Researcher: Our target is an AbrB family transcriptional regulator from Lactobacillaceae, possibly a single domain. The site spans strands, loops and part of a helix, and the binder is an antibody Fv.

Target: MKKVEFNEIDTNKFDVYVDEDRYGTLEFDKEQNCWVLWPDSIDDGISYFDDLQETKETITDELND

Starting design: VH: EVKLDETGGGLVQPGRPMKLSCVASGFILGRHHFNWVRQSPEKGLEWVAQIGDEYQNYETYYSDSVKGRFTISRDDSKSSVYLQMNNLRVEDMGIYYCTGGVFVFGYWGQGTSVTVSS VL: DVVMTQTPLSLPVSLGDQASISCRSSQSLVDSSGYTYLRWYLQKPGQSPKVLIYKVSNRASGVPDRFSGSGSGTDFTLKISRVEAEDLGVYFCSQSSHGQTTFGGGTKLEIK

Modelled complex:
Amino acid sequence: MKKVEFNEIDTNKFDVYVDEDRYGTLEFDKEQNCWVLWPDSIDDGISYFDDLQETKETITDELND
Amino acid sequence: EVKLDETGGGLVQPGRPMKLSCVASGFILGRHHFNWVRQSPEKGLEWVAQIGDEYQNYETYYSDSVKGRFTISRDDSKSSVYLQMNNLRVEDMGIYYCTGGVFVFGYWGQGTSVTVSS
Amino acid sequence: DVVMTQTPLSLPVSLGDQASISCRSSQSLVDSSGYTYLRWYLQKPGQSPKVLIYKVSNRASGVPDRFSGSGSGTDFTLKISRVEAEDLGVYFCSQSSHGQTTFGGGTKLEIK
Repeated sequence: MKKVEFNEIDTNKFDVYVDEDRYGTLEFDKEQNCWVLWPDSIDDGISYFDDLQETKETITDELND
Repeated sequence: EVKLDETGGGLVQPGRPMKLSCVASGFILGRHHFNWVRQSPEKGLEWVAQIGDEYQNYETYYSDSVKGRFTISRDDSKSSVYLQMNNLRVEDMGIYYCTGGVFVFGYWGQGTSVTVSS
Repeated sequence: DVVMTQTPLSLPVSLGDQASISCRSSQSLVDSSGYTYLRWYLQKPGQSPKVLIYKVSNRASGVPDRFSGSGSGTDFTLKISRVEAEDLGVYFCSQSSHGQTTFGGGTKLEIK
């Protein structure tokens, strides 16, 4: 099971790590009213929920699939 | 490559309905909000409507100028977004763009023209 | 709603010139989180708009570094350090910091 960590680096902004490797950034987007994950490996983002905890849980689940 | 292709525009009489479609392809991540934005010479660019994805429970939002007359919807199995426009008015005419992406208005289709004339 | 006012309406230039386009909002665009959701777009003739700058000063992917955005509060500026033929068209700003998204009226960048 992969260890997914969310380290807050600014208001509404987190660095995301998978097994201690940097994966990308998670940032709240007030225009869409949701959290957006920005993987370092992709030139795009992924929209999630407006709730941070639900977003973290869903990201963790998806990365462990 | 990301593409948004609008269809369904044309000539319509005031008071009549029209339905626009937008087919979305090439989105790397597959989960985006979608918007309709229209452009006319008199009013410029105007935001019309937004629909969220599955994680937003497909919530919809409308500009005050269209609320109660227009309905945005989507069918993710067909990668499509729709705009049902009822009771069209002359002030609704313009080019209608489907937009999407995490930059909000980051990707735009080519637009479909809506002419409202008697 | 927030009114976005662009100046000038038309900006004639020679290729290689510096160009500067202004966007002013009817109220401050700083939201409670400190972010300013101010964008710039270019619409080339016969095309749909394309985003150039987001959050005031961040260039979208593939946008050359001769484009720069700046400003705060109610006053925002897009600069093009050396205009090229591919830069010609109509530039729009937009705000999403307060209420519904609103767009500026546009600035046409054209050859003298």

Modeller: All structures and binding changes here are computed, not measured. H: and L: mark the binder's heavy and light chains, target residues have no prefix, and numbering is sequential along each chain.

Researcher: What would you expect from phenylalanine in place of H:Arg31 and aspartate in place of H:Val102?

Modeller: Expect weaker binding, likely. The variant cannot be placed reliably on the target. Losing arginine's salt bridge to Glu62 could hurt, as could putting charge where valine meets Val36 and Trp38.

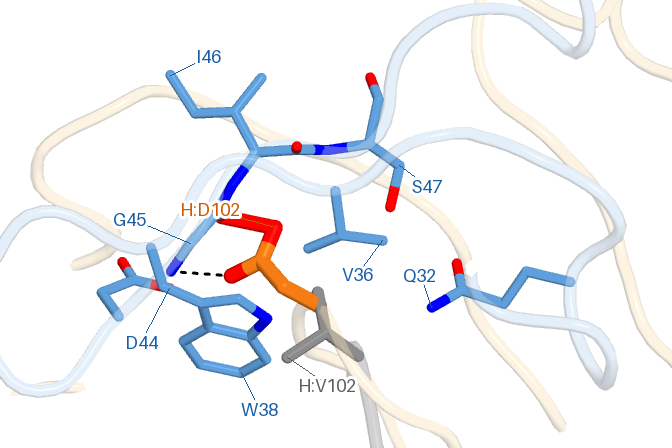
Aspartate in place of H:Val102 near Val36 and Trp38, with the old side chain gray, the new orange and the target blue. These views use one predicted model apiece and draw its polar contacts as dashes; some don't hold up in repeat predictions, and the text doesn't count them.

Researcher: What happens with methionine in place of H:Leu29 and isoleucine in place of H:Val102?

Modeller: Predicted affinity falls, and the placement is uncertain. H:Leu29 has no stable contact but may support its loop, while isoleucine might crowd Trp38 and Gly45.

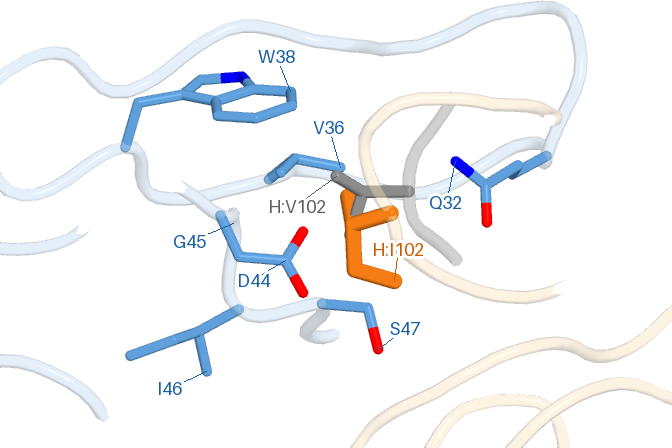
Isoleucine in place of H:Val102, near Trp38 and Gly45.

Researcher: Does binding improve with tryptophan in place of H:Tyr55, leucine of H:Phe103, valine of L:Tyr35 and glycine of L:Arg39?

Modeller: No, it is predicted to worsen. The new contacts are unclear, but tyrosine hydrogen bonds to Glu62 and Glu27 are at stake, along with phenylalanine's contact with Trp38 and arginine's bridge to Glu31.

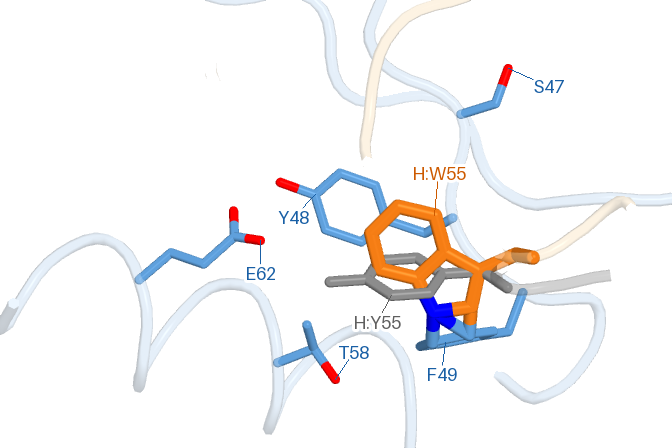
Tryptophan in place of H:Tyr55, near Phe49 and Glu62.

Researcher: Does a variant with phenylalanine in place of H:Leu29, serine of H:Arg31, tyrosine of H:Phe103 and arginine of L:Ser96 bind less well?

Modeller: Yes, less well in the prediction, with no dependable arrangement. One possibility is that arginine fits poorly where the small serine hydrogen-bonds to Glu31.

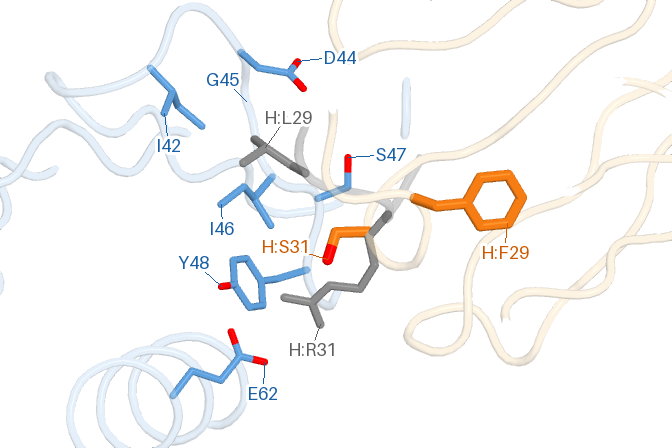
Serine in place of H:Arg31 and phenylalanine of H:Leu29, with Ile46 and Glu62.

Researcher: Do asparagine in place of H:Arg31, alanine of H:Tyr55, threonine of L:Asp31 and histidine of L:Tyr35 make a weaker binder?

Modeller: Yes, weaker as modelled. The geometry is unresolved, but alanine lacks the ring that lies against Tyr48 and Phe49, and threonine lacks the charge that pairs with Lys30.

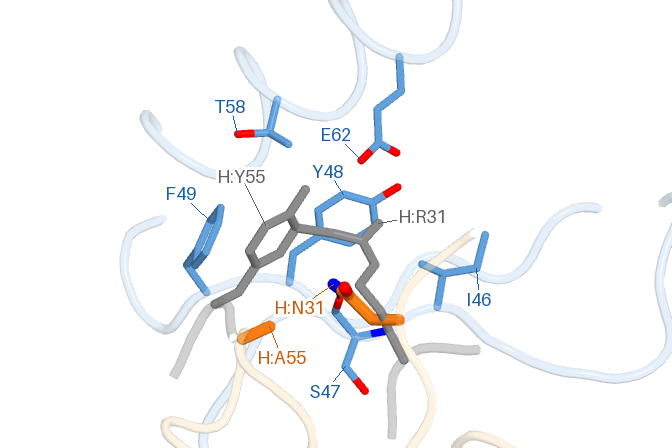
Alanine in place of H:Tyr55 and asparagine of H:Arg31, near Ile46 and Phe49.

Researcher: Would threonine in place of H:Ile28, tyrosine of H:His32, and aspartate of both L:Ser61 and L:Ser96 improve our hit?

Modeller: No, a predicted setback, without a trustworthy structure. Aspartate at L:96 could repel Glu31, and threonine offers Ile42 less hydrophobic surface.

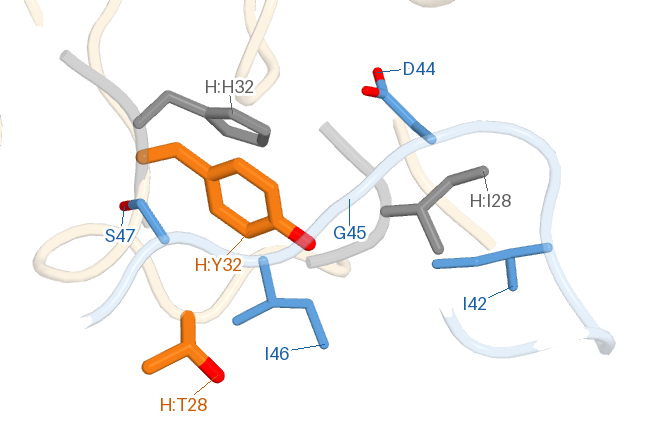
Tyrosine in place of H:His32 and threonine of H:Ile28, near Ile42 and Asp44.

Researcher: What would you expect from asparagine in place of H:Asp53?

Modeller: Expect much stronger binding; this becomes the current lead. Aspartate only grazes Ser47, whereas asparagine hydrogen-bonds to its backbone. The amide can donate a hydrogen bond, and shedding negative charge probably suits this acidic target.

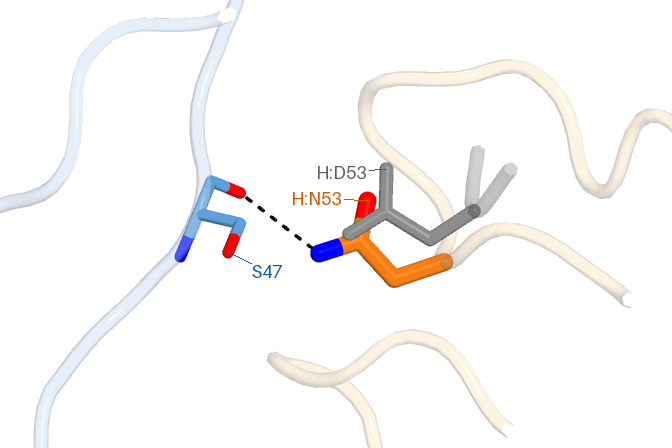
Asparagine in place of H:Asp53, beside Ser47.

Researcher: What happens with proline in place of both H:Tyr55 and H:Val104, threonine of H:Val102 and asparagine of L:Ser96?

Modeller: Computed affinity falls sharply, and no clear binding mode emerges. Prolines may distort the heavy-chain loops that reach Tyr48 and Phe49 on one side and Glu31 and Gln32 on the other.

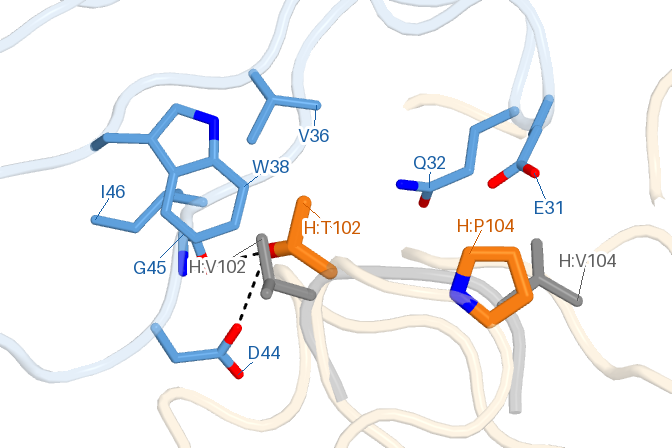
Threonine in place of H:Val102 and proline of H:Val104, near Glu31 and Gln32.

Researcher: Do phenylalanine in place of H:His33 and alanine in place of H:Val102 make it stick better?

Modeller: Yes, predicted binding improves, and both are kept. Phenylalanine gives up histidine's hydrogen bond to Gln32 but touches Gln32, Cys34 and Ser47. Alanine retains the backbone bond to Gln32 and still fits against Trp38 and Gly45. H:His32 also gains a bond to the Gly45 backbone. Either substitution could be responsible.

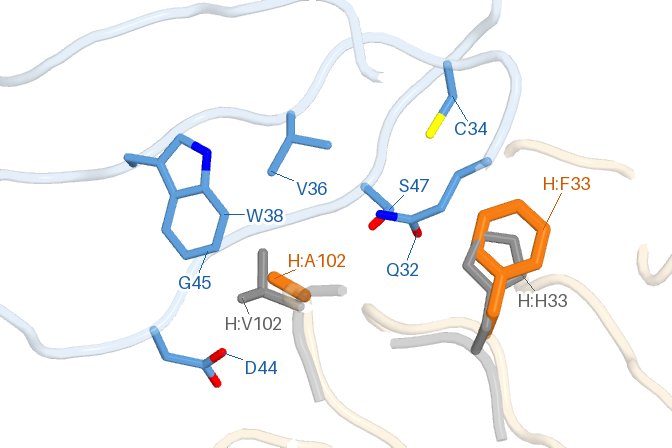
Alanine in place of H:Val102 and phenylalanine of H:His33, near Gln32, Cys34 and Trp38.

Researcher: Does a variant with valine in place of H:Arg31, leucine of H:Gly52, methionine of H:Gln56 and glutamine of H:Gly106 bind less well?

Modeller: No, it is predicted to bind better, and all four carry forward. Valine preserves the Ile46 contact and backbone pairing with Ser47. Methionine trades hydrogen bonds to the target backbone for contact with Phe49 and Asp50. The other two make no lasting contact, and L:Lys55 loses its bridge to Glu27, so the source of the gain is unclear.

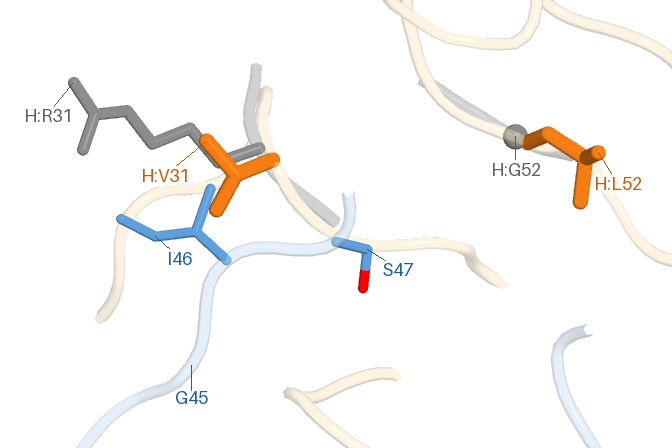
Valine in place of H:Arg31 and leucine of H:Gly52, with Ile46 and Ser47.

Researcher: Do lysine in place of H:Leu29 and aspartate in place of L:Ser33 make a weaker binder?

Modeller: No, a stronger one as modelled, and it becomes the current lead. Lysine has no stable contact, and aspartate touches Lys30 less than serine does. The benefit may be indirect, since H:Phe103 now meets Trp38 and L:Asp31 bridges to Lys30.

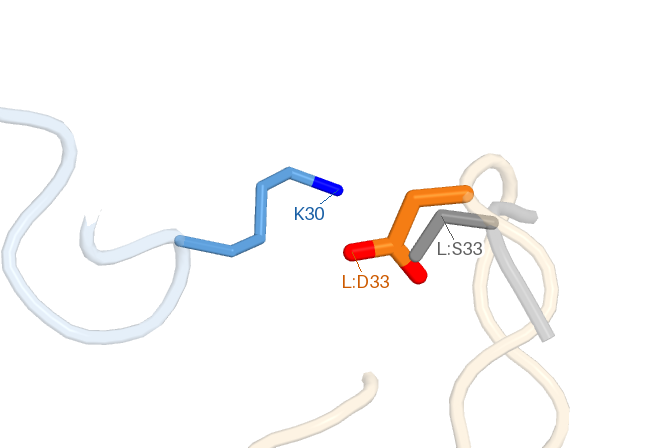
Aspartate in place of L:Ser33, near Lys30.

Researcher: Would arginine in place of H:Val31 and histidine in place of H:Phe33 improve our hit?

Modeller: No, a predicted setback. Arginine restores the Glu62 salt bridge, while histidine loses touch with Cys34 and Ser47. An extra charge pair need not pay off, since both partners must shed water.

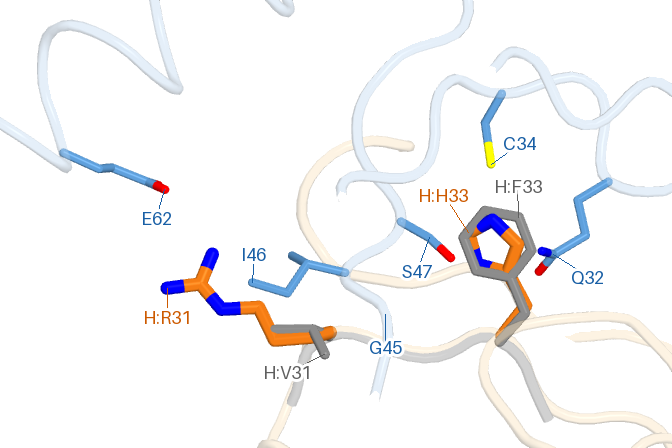
Arginine in place of H:Val31 and histidine of H:Phe33, near Gln32 and Glu62.

Researcher: What would you expect from glycine in place of H:Tyr55?

Modeller: Expect much weaker binding. Tyrosine rests against Tyr48 and Phe49 and hydrogen-bonds to Glu62, whereas glycine hardly reaches Phe49. H:Val31 also loses its pairing with Ser47, and H:Phe103 leaves Trp38, suggesting that tyrosine steadies the wider interface.

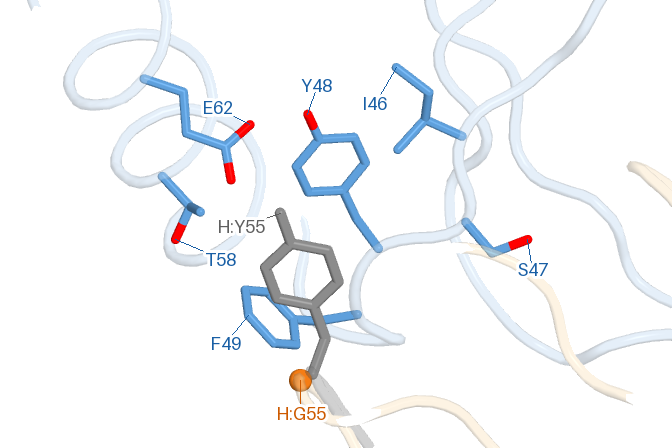
Glycine in place of H:Tyr55, near Tyr48, Phe49 and Glu62.

Researcher: What happens with asparagine in place of H:Phe33, phenylalanine of H:Tyr55, glutamate of L:Asp31 and aspartate of L:Tyr37?

Modeller: Predicted affinity falls steeply. Asparagine bonds to Gln32 but covers less surface, phenylalanine cannot hydrogen-bond to Glu62, and aspartate puts negative charge beside Glu31. Any of these might outweigh the salt bridges from L:Glu31 and L:Asp33 to Lys30.

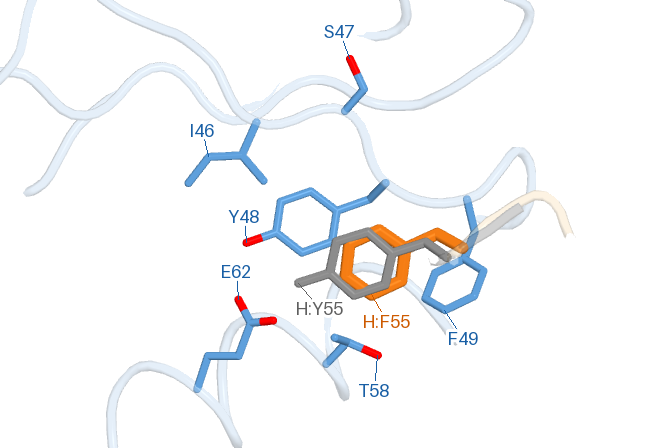
Phenylalanine in place of H:Tyr55, near Phe49, Thr58 and Glu62.

Researcher: Does lysine in place of L:Ser96 make it stick better?

Modeller: No, modelled binding stays roughly level, so serine remains. Lysine touches Glu31 but loses the hydrogen bond without forming a salt bridge. H:Phe103 and H:Val104 also slip from Trp38 and Gln32, respectively. The contacts do not explain why this costs so little.

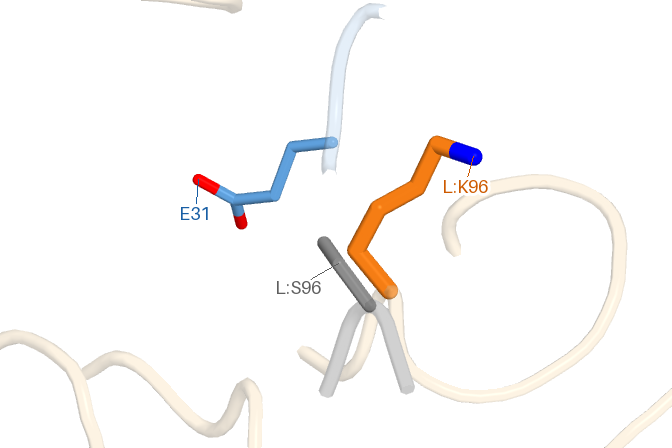
Lysine in place of L:Ser96, beside Glu31.

Researcher: Does a variant with asparagine in place of H:His32, phenylalanine of H:Met56, serine of H:Ala102 and threonine of H:Val104 bind less well?

Modeller: Yes, far less well in the prediction, with no reliable placement. Histidine's bonds to Asp44 and Gly45 may be lost, and hydroxyls may be costly to bury where alanine meets Trp38 and valine meets Glu31 and Gln32.

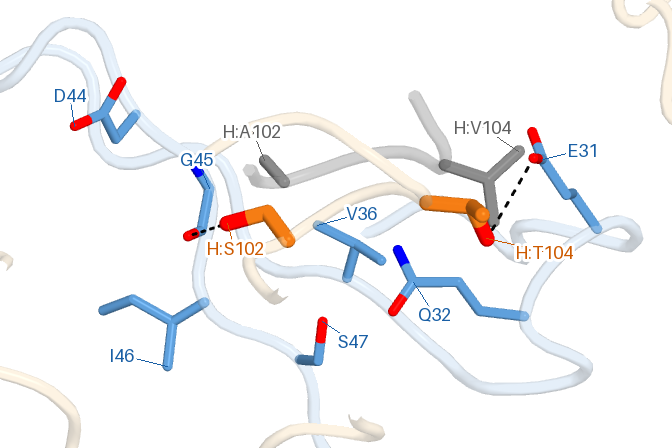
Serine in place of H:Ala102 and threonine of H:Val104, near Glu31, Gln32 and Gly45.

Researcher: Does histidine in place of H:Phe33 alone make a weaker binder?

Modeller: No, predicted binding is about unchanged, and phenylalanine stays. A hydrogen bond to Gln32 apparently offsets the lost contact with Cys34 and Ser47. This points to arginine at H:31, at least alongside histidine, as the cause of that pair's earlier setback.

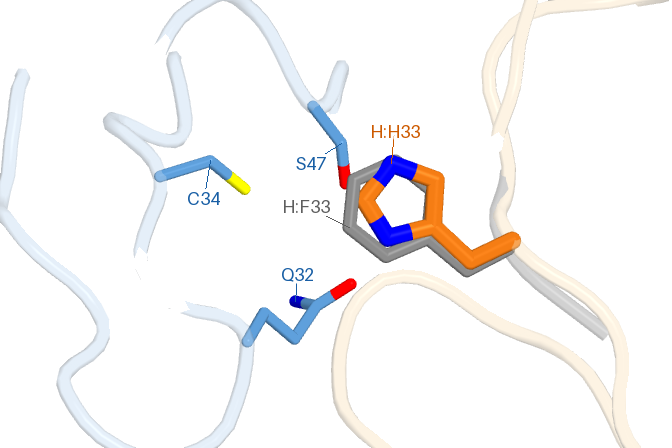
Histidine in place of H:Phe33, near Gln32, Cys34 and Ser47.

Researcher: Which design comes out best?

Modeller: The current lead, with a confidently modelled interface and far better predicted binding than the start. It carries H:Lys29, H:Val31, H:Phe33, H:Leu52, H:Asn53, H:Met56, H:Ala102, H:Gln106 and L:Asp33.

Final design: VH: EVKLDETGGGLVQPGRPMKLSCVASGFIKGVHFFNWVRQSPEKGLEWVAQILNEYMNYETYYSDSVKGRFTISRDDSKSSVYLQMNNLRVEDMGIYYCTGGAFVFQYWGQGTSVTVSS VL: DVVMTQTPLSLPVSLGDQASISCRSSQSLVDSDGYTYLRWYLQKPGQSPKVLIYKVSNRASGVPDRFSGSGSGTDFTLKISRVEAEDLGVYFCSQSSHGQTTFGGGTKLEIK

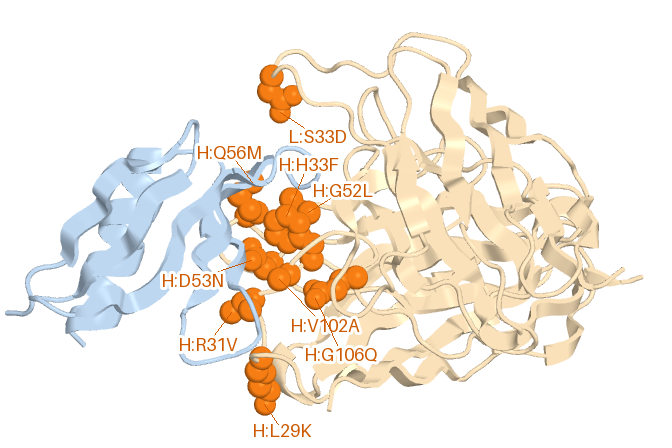
The final complex, with the target pale blue, the binder pale orange and the changed side chains as orange spheres.

Researcher: What does this target want from a binder?

Modeller: The predictions most clearly favor a neutral amide at H:53 for the Ser47 backbone, and tyrosine at H:55 for Tyr48, Phe49 and Glu62. At H:33, phenylalanine and histidine serve about equally.

With less certainty, they favor hydrophobic residues at H:28 and H:31 against Ile46, histidine at H:32 for Asp44 and Gly45, and methionine at H:56 against Phe49. Trp38 takes a small nonpolar residue at H:102 and phenylalanine at H:103, while H:Val104 covers Glu31 and Gln32. On the light chain, L:Asp31 pairs with Lys30, L:Arg39 and L:Ser96 hold Glu31, and L:Tyr37 lies against both target residues.

They argue against removing the H:55 side chain or leaving aspartate at H:53. Combined substitutions also suggest avoiding acids beside Glu31, polar or larger residues at H:102, arginine at H:31, and prolines in the contacting loops.